A minibinder against an alphaproteobacterial nitrate reductase

The starting design was a 77-residue minibinder that laid two helices against a nitrate reductase from Alphaproteobacteria, or possibly a single domain of that enzyme. All structures and binding outcomes here were computed, and none was measured.

Target sequence: MMDALQQVEALGLPDCWIGAGFIRNAVWDALHSLPWQEPQSDIDVIYFDATATDRGLDCRYEALLRRSRPALLWSVKNQAAMHLKNADPPYCDTADAMRFWPERCTAIAVRVSQGQLDLLAPFGIDDLMSLRVRPTPNFISRMPVYQQRLATKKWRARWPRLCIED

Starting binder sequence: PTYKEIVNMRKVEYVLPVVELVNEGLLDESDAEFNLALARIIARSALADGFLTREEFDELMRMLDDAERKHEERISN

The two are predicted to dock like this:
């Protein structure tokens, strides 16, 4: 996990983090006394650069990361370019984009800067730590979409202690 | 228990398994460094919430420091 963060740091991208399942799953595994495993789902690299929104750049960054760690499912997305696809208003930074994600517990990210681990949590860590799953404000008005996502994820099979609000 | 109490109990319950996993040598260097760093952030959060006394926090930090030291000794041979 630290090596993945160091590879992402080396890209030099502005406001750049690894978010969502990368850290959420690690915390939930530990709280369930599950053995640590290398991630089998997307590694969500998110950044914010309003000056360079060409989608081809994201693909090039993905290719660079795959050269070092080809087994990882790298996903690189400039959040400055995502608001139209997500049907959201324009975002101000990476943290603002994360406020529009489906679950509060998923709106969490980490990075390494100068040898120190940084945490980004627009809604805090309380839901993550308490095993609570509830929608962000953006998804309260979109409950059917939120509920369908949870049905597809089947999180309770891996993490039976989760308290899901649907 | 209140929601805040549950949250802070889980923060402490996160830190202790991390110490154990690192001490057992079950994590590689990259994963041990990540889990120790995150555990320190989580412990500081519980102190900031007023759930941990300073003495309780210092004890958790000593456990994390000892786990880190033993890990570094293991990899440096």
């Amino acid at each position: 996990m630290m090596d993945a963060l160091q590879q992402v740091e080396a890209l030099g991208l502005p406001d750049c983090w690894i978010g969502a399942g990368f850290i959420r799953n690690a915390v939930w595994d530990a709280l369930h006394s599950l053995p640590w495993q290398e991630p089998q789902s997307d590694i969500d690299v998110i950044y914010f650069d309003a000056t360079a929104t060409d989608r081809g750049l994201d693909c090039r960054y993905e290719a660079l990361l795959r050269r070092s760690r080809p087994a990882l499912l790298w996903s690189v997305k400039n959040q400055a370019a995502m608001h139209l696809k997500n049907a959201d208003p324009p975002y101000c930074d990476t943290a603002d984009a994360m406020r529009f994600w489906p679950e509060r517990c998923t709106a969490i990210a980490v990075r390494v800067s100068q040898g120190q681990l940084d945490l980004l949590a627009p809604f805090g860590i309380d839901d993550l730590m308490s095993l609570r799953v509830r929608p962000t404000p953006n998804f309260i008005s979109r409950m059917p979409v939120y509920q369908q996502r949870l049905a597809t994820k089947k999180w309770r099979a891996r993490w039976p202690r989760l308290c899901i609000e649907d | 228990p209140t929601y805040k109490e549950i949250v802070n109990m889980r923060k402490v319950e996160y830190v202790l398994p991390v110490v154990e996993l690192v001490n057992e040598g079950l994590l590689d260097e990259s994963d041990a460094e990540f889990n120790l760093a995150l555990a320190r952030i989580i412990a500081r959060s519980a102190l900031a919430d007023g759930f941990l006394t300073r003495e309780e926090f210092d004890e958790l930090m000593r456990m994390l420091d000892d786990a880190e030291r033993k890990h570094e000794e293991r990899i440096s041979n």

The binder's first helix ran along the target's I125 to R132 stretch and reached a helix carrying V27, A30 and L31. Binder Y3 and K4 made polar contacts at one end, while R10, K11 and Y14 gathered around target M129. The second helix met the target's N-terminus through S30, D31, E33 and F34, then continued over target L117, I23 and M129 with A37, L38, I41 and I42. Target W36 lay against binder L27, D31 and N35. Each variant was made from the current lead, initially this design, and compared with it.

The edit L47→F replaced a leucine in the binder's second helix that had no consistent contact with the target. It was predicted to be neutral, and the lead was unchanged. The phenylalanine found no partner either, so its larger hydrophobic surface probably had nothing to contribute to the interface.

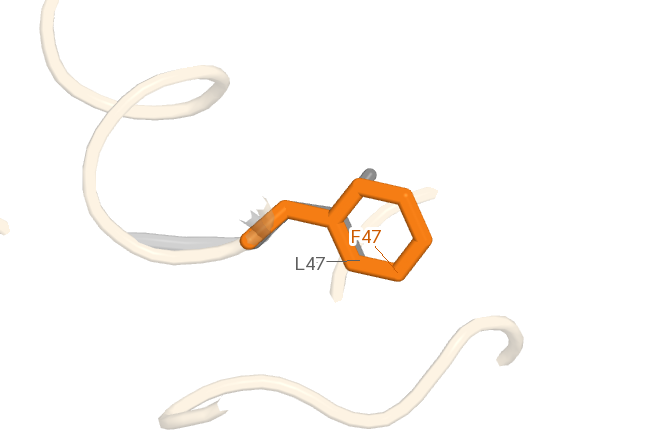
The L47→F site, with no target residue near enough to draw; close-ups show the old side chain in gray, the new one in orange and target residues in blue. The close-ups each come from a single predicted structure, whose polar contacts are dashed; the text goes by what most predictions agree on, which may be fewer bonds.

V7→I added a methyl group to a first-helix valine that rested against target D126. Predicted affinity decreased, and the valine was kept. Isoleucine still touched D126, and binder K11 gained a salt bridge to that aspartate, but binder Y3 lost its hydrogen bond to target D127 and its packing against S130. The extra bulk may have nudged this end of the helix out of its best fit.

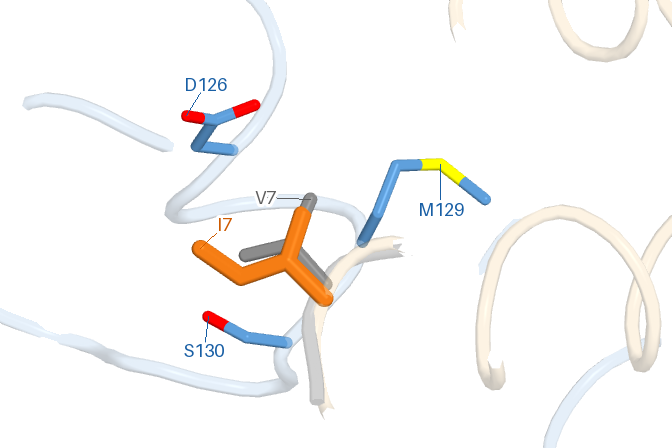
V7→I beside target D126, M129 and S130.

Y3→F removed the hydroxyl from a tyrosine near the start of the binder's first helix. That residue lay against target D126, S130 and R132 and hydrogen-bonded to S130 and to both the side chain and backbone of D127. The edit was predicted to be deleterious and was dropped. Phenylalanine kept the packing but made none of the hydrogen bonds, suggesting that a purely nonpolar ring was a poorer match for this polar patch.

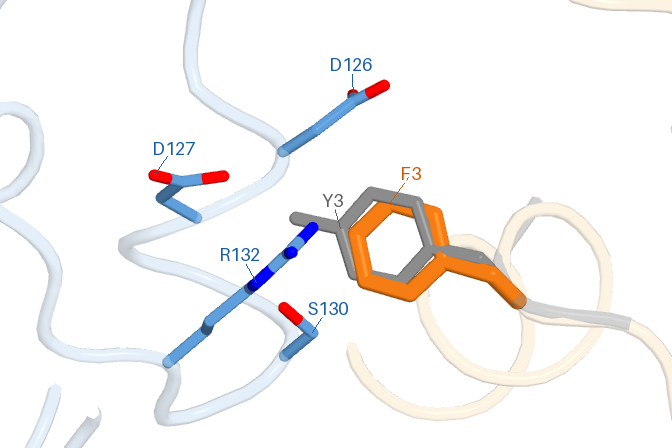
Y3→F with target D126, D127, S130 and R132.

In the second helix, A37→L enlarged a small binder residue that sat against target L117. This variant had lower predicted affinity and was set aside. The binder was modelled in a different pose, with the leucine against target A30, L31 and M129. There was probably too little room for it beside L117, so the new hydrophobic contacts came at the price of the original arrangement.

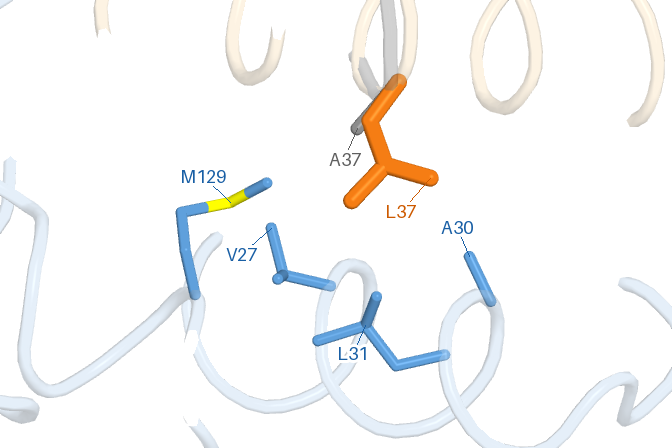
A37→L with target V27, A30, L31 and M129, the old binder overlaid on the new pose.

Y14→W put a larger aromatic on the binder's first helix, where tyrosine lay on a hydrophobic surface formed by target V27, A30 and M129. Predicted affinity decreased sharply, so the tyrosine stayed. Tryptophan touched A30, L31 and M129 but not V27. Farther off, binder L27 lost contact with target W36, and binder S30 lost its backbone hydrogen bond to target M2. The indole probably could not settle in the same way and disturbed the seating of the rest of the binder.

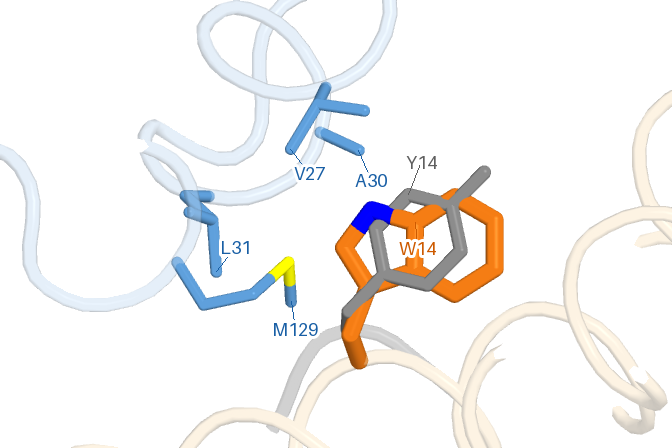
Y14→W among target V27, A30, L31 and M129.

K11→A shortened a first-helix lysine that lay across target I125 and M129. The change was predicted to be strongly deleterious and was not kept. Alanine made no lasting contact with the target. A lysine has a long hydrocarbon stem beneath its charged tip, and here the stem probably served as a hydrophobic cover for those two residues.

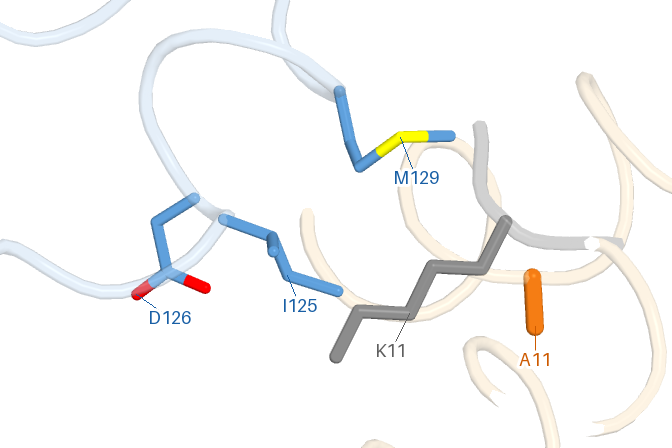
K11→A near target I125, D126 and M129.

Y3→L exchanged the binder tyrosine, with its packing on the target's D126 to R132 stretch and its hydrogen bonds to D127 and S130, for an aliphatic residue. Predicted affinity fell, and the starting design remained the lead. Leucine only grazed target R132, and binder R10 lost contact with target L31, although a salt bridge appeared between binder K11 and target D126. Like phenylalanine, leucine offered no polar group to these surroundings, which may explain the loss.

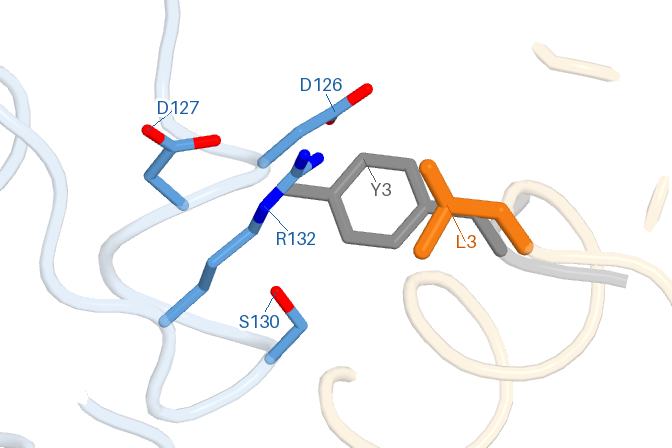
Y3→L with target D126, D127, S130 and R132.

L16→K placed a charge on the binder's first helix, at a leucine that made no regular contact with the target. Predicted affinity increased, and this variant became the current lead. The lysine did not engage the target either, but its neighbours shifted: binder Y14 gained contact with target L31 and binder P17 with target A30, while binder R10 lost L31. The benefit was presumably indirect, perhaps from a slightly different seating of the helix, and the contacts do not establish its cause.

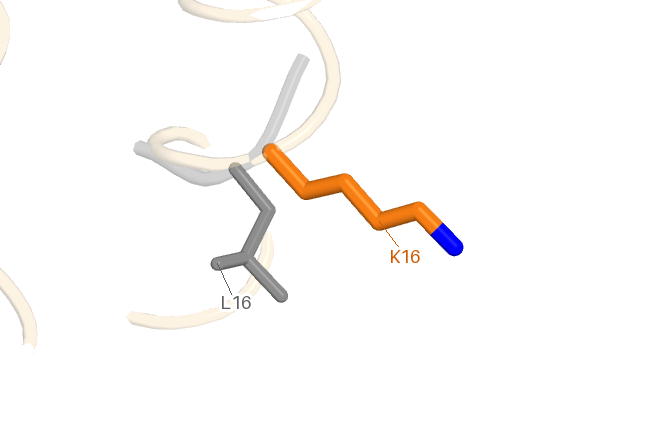
The L16→K site, with no target residue close enough to be drawn.

On this lead, I42→T made a second-helix residue that touched target M129 smaller and more polar. The result was a large decrease in predicted affinity, and isoleucine was retained. Threonine still reached M129, but contacts rearranged elsewhere. Binder V7 and R10 picked up target S130 as Y3 lost its packing there, binder F34 traded target M2 for V110, and binder L21 lost a contact it had with target W36. A hydroxyl and a shorter side chain were probably a poor substitute for isoleucine in this hydrophobic part of the interface.

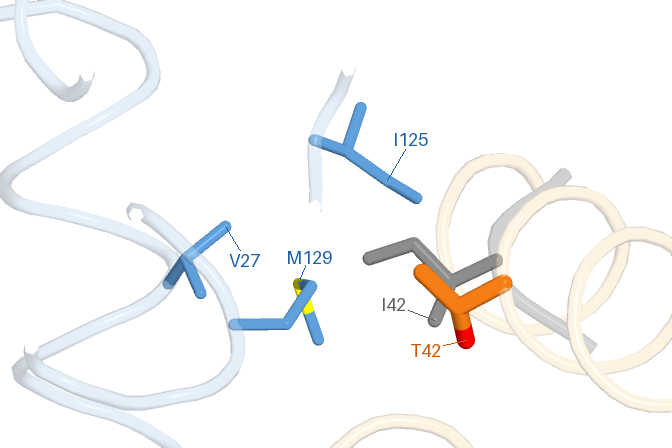
I42→T with target V27, I125 and M129.

P17→K replaced a proline within the binder's first helix that rested on target A30. It was predicted to be beneficial, and the variant, now carrying L16→K/P17→K, became the current lead. Lysine kept the A30 contact and added a hydrogen bond to target S33. Binder E13 also came against target L31, while binder I41 lost a contact with target L119. The new hydrogen bond may have helped, as may restoring the backbone amide that proline lacks, and this edit could not separate the two effects.

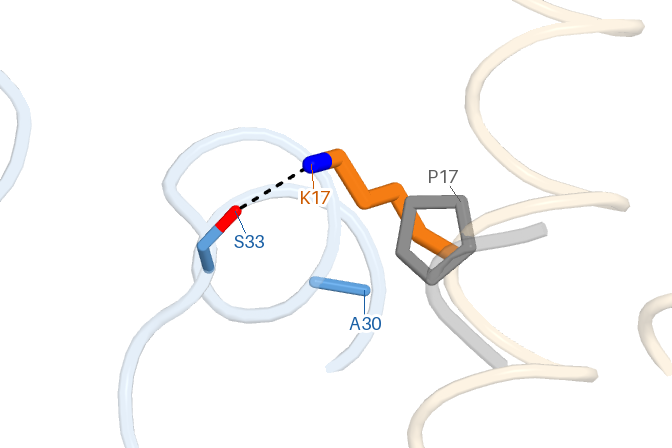
P17→K beside target A30 and S33.

N35→L put a hydrophobic side chain in place of a second-helix asparagine that touched target W36. Predicted affinity was about the same, so the lead stood. The leucine formed no stable contact with W36 or any other target residue. The asparagine's contact thus seemed to matter little, possibly because other binder residues also covered that tryptophan.

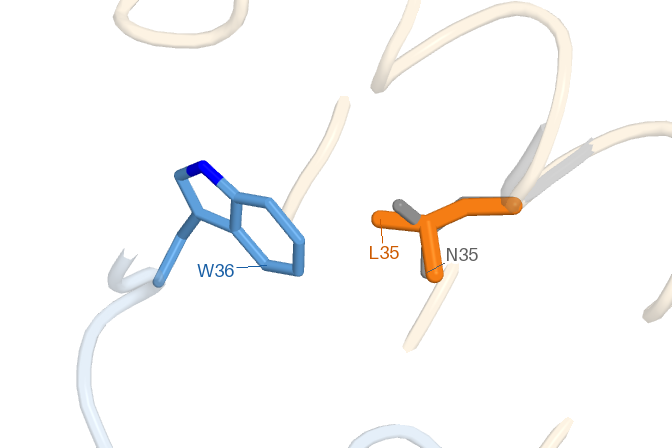
N35→L near target W36.

I41→L moved the branch point of a second-helix side chain lying against target L117. This swap was predicted to be neutral and was not carried forward. Leucine held the same contact, and binder L38 also came to touch L117. Either aliphatic shape appeared adequate for this hydrophobic spot.

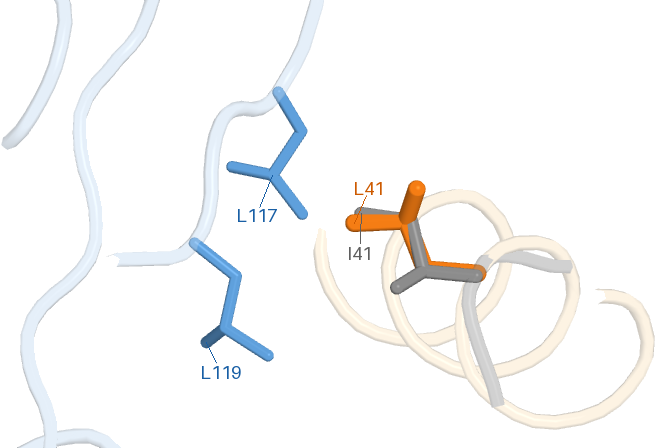
I41→L with target L117 and L119.

K4→L removed the charge from a first-helix lysine that formed a salt bridge with target D126. There was little change in predicted affinity, and the lysine was left in place. Leucine only brushed D126. Salt bridges at the rim of an interface compete with water and often add little, which may have been the case here.

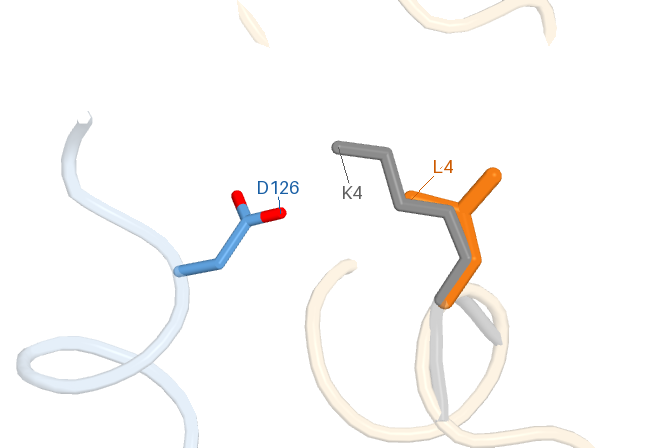
K4→L beside target D126.

Y3→E introduced an acid at the binder tyrosine, which in the current lead still lay against target D126, S130 and R132 and hydrogen-bonded to D127 and S130. The edit was predicted to be neutral and was not adopted. Glutamate lost those interactions apart from a faint contact with R132. Binder K11 gained a salt bridge to target D126, and binder F34 lost a contact with target I23. A polar residue may suit this site better than phenylalanine or leucine did, but those were tried on the starting design, and the newer lead may simply have depended less on Y3.

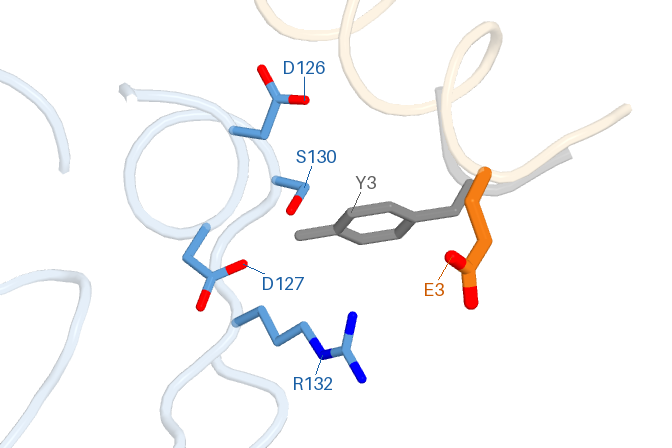
Y3→E with target D126, D127, S130 and R132.

Y14→I substituted a branched aliphatic residue for the binder tyrosine, which by now spanned target V27, A30, L31 and M129. Predicted affinity dropped steeply, and the edit was discarded. Isoleucine touched only L31 and M129. Binder L21 lost target W36 and binder F34 lost I23, although binder R10 regained L31 and L38 regained I23. Both isoleucine and tryptophan failed to reach V27, suggesting that the site needed tyrosine's particular length and shape as well as hydrophobicity.

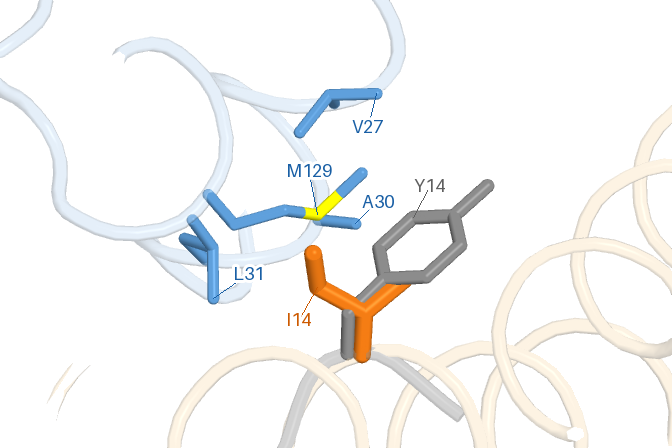
Y14→I among target V27, A30, L31 and M129.

Y3→H put a smaller, polar ring in place of the binder tyrosine that hydrogen-bonded to target D127 and S130 and lay against D126 and R132. Predicted affinity was essentially unchanged, and tyrosine stayed. Histidine made only glancing contact with S130 and R132, and binder F34 again lost target I23. As with glutamate, the tyrosine's hydrogen bonds appeared dispensable in this lead, at least when the replacement was polar.

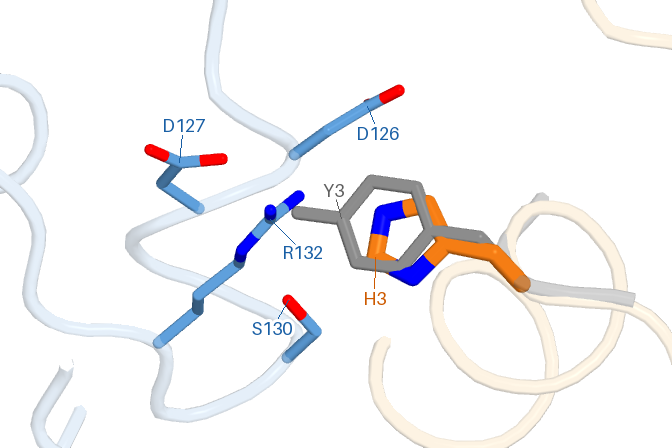
Y3→H with target D126, D127, S130 and R132.

R10→L replaced a first-helix arginine that touched target M129 and sat close to the like charge of target R161. The variant was predicted to be neutral and did not replace the lead. Leucine contacted M129 and S130, and binder K11 formed a salt bridge with target D126, while binder Y3 lost its packing against S130 and F34 lost I23. Any relief from removing the repulsion may have been small, or offset by those losses.

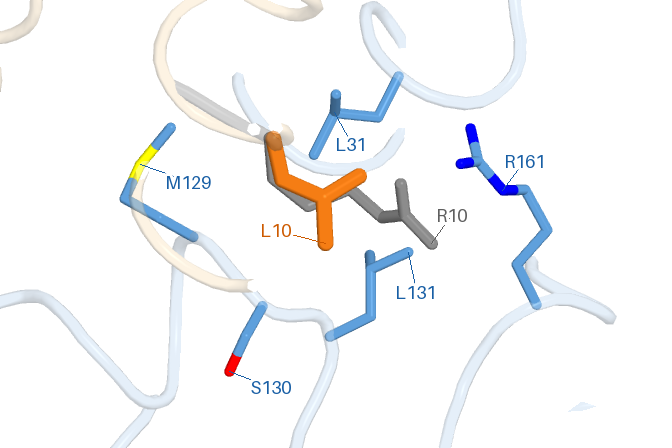
R10→L with target L31, M129, S130, L131 and R161.

L21→K put a charged residue on the binder's first helix where leucine rested against target W36. Predicted affinity held roughly steady, and the leucine was kept. Lysine made only light contact with target L34, P35 and W36. Close packing at this position therefore seemed optional, perhaps because it lay at the edge of the interface.

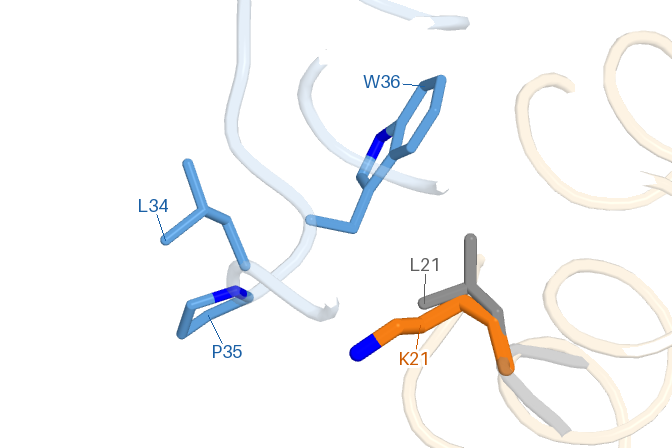
L21→K near target L34, P35 and W36.

The best design overall was the L16→K/P17→K variant. Its predicted affinity was much higher than that of the starting design, and its interface was modelled with confidence.

Final binder sequence: PTYKEIVNMRKVEYVKKVVELVNEGLLDESDAEFNLALARIIARSALADGFLTREEFDELMRMLDDAERKHEERISN

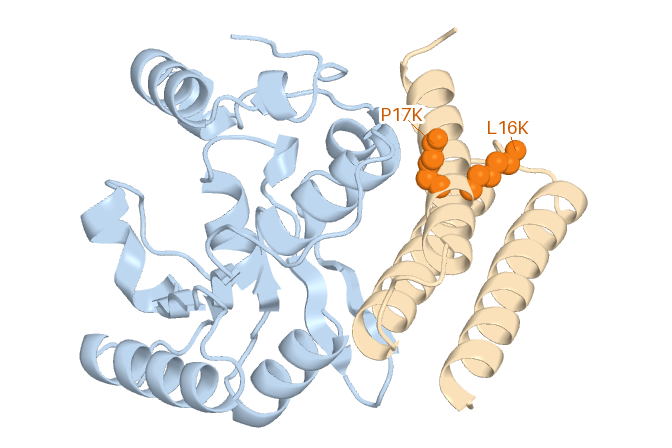
The whole final complex, with the target in pale blue, the binder in pale orange and the side chains that differ from the start as orange spheres.

For this target, the predictions favored close hydrophobic cover of M129 and the neighbouring V27, A30, L31 and I125. The binder positions that carried it were 14, where tyrosine outdid both tryptophan and isoleucine; 11, which needed a long side chain such as lysine; and 42, which preferred hydrophobic isoleucine to threonine. They also favored lysine at binder positions 16 and 17, the latter lying on target A30 and reaching S33. Binder S30, D31 and F34 held the target's N-terminal region in the final model, but were never edited, so their importance remained untested.

The predictions argued against added bulk at binder positions 7 and 37, where valine and alanine fitted better, and against nonpolar replacements for Y3, although glutamate and histidine were tolerated there in the improved design. Binder positions 4, 10, 21, 35, 41 and 47 each accepted the one substitution tried without a predicted gain, so adding hydrophobic surface at the margins was not enough to improve on the lead.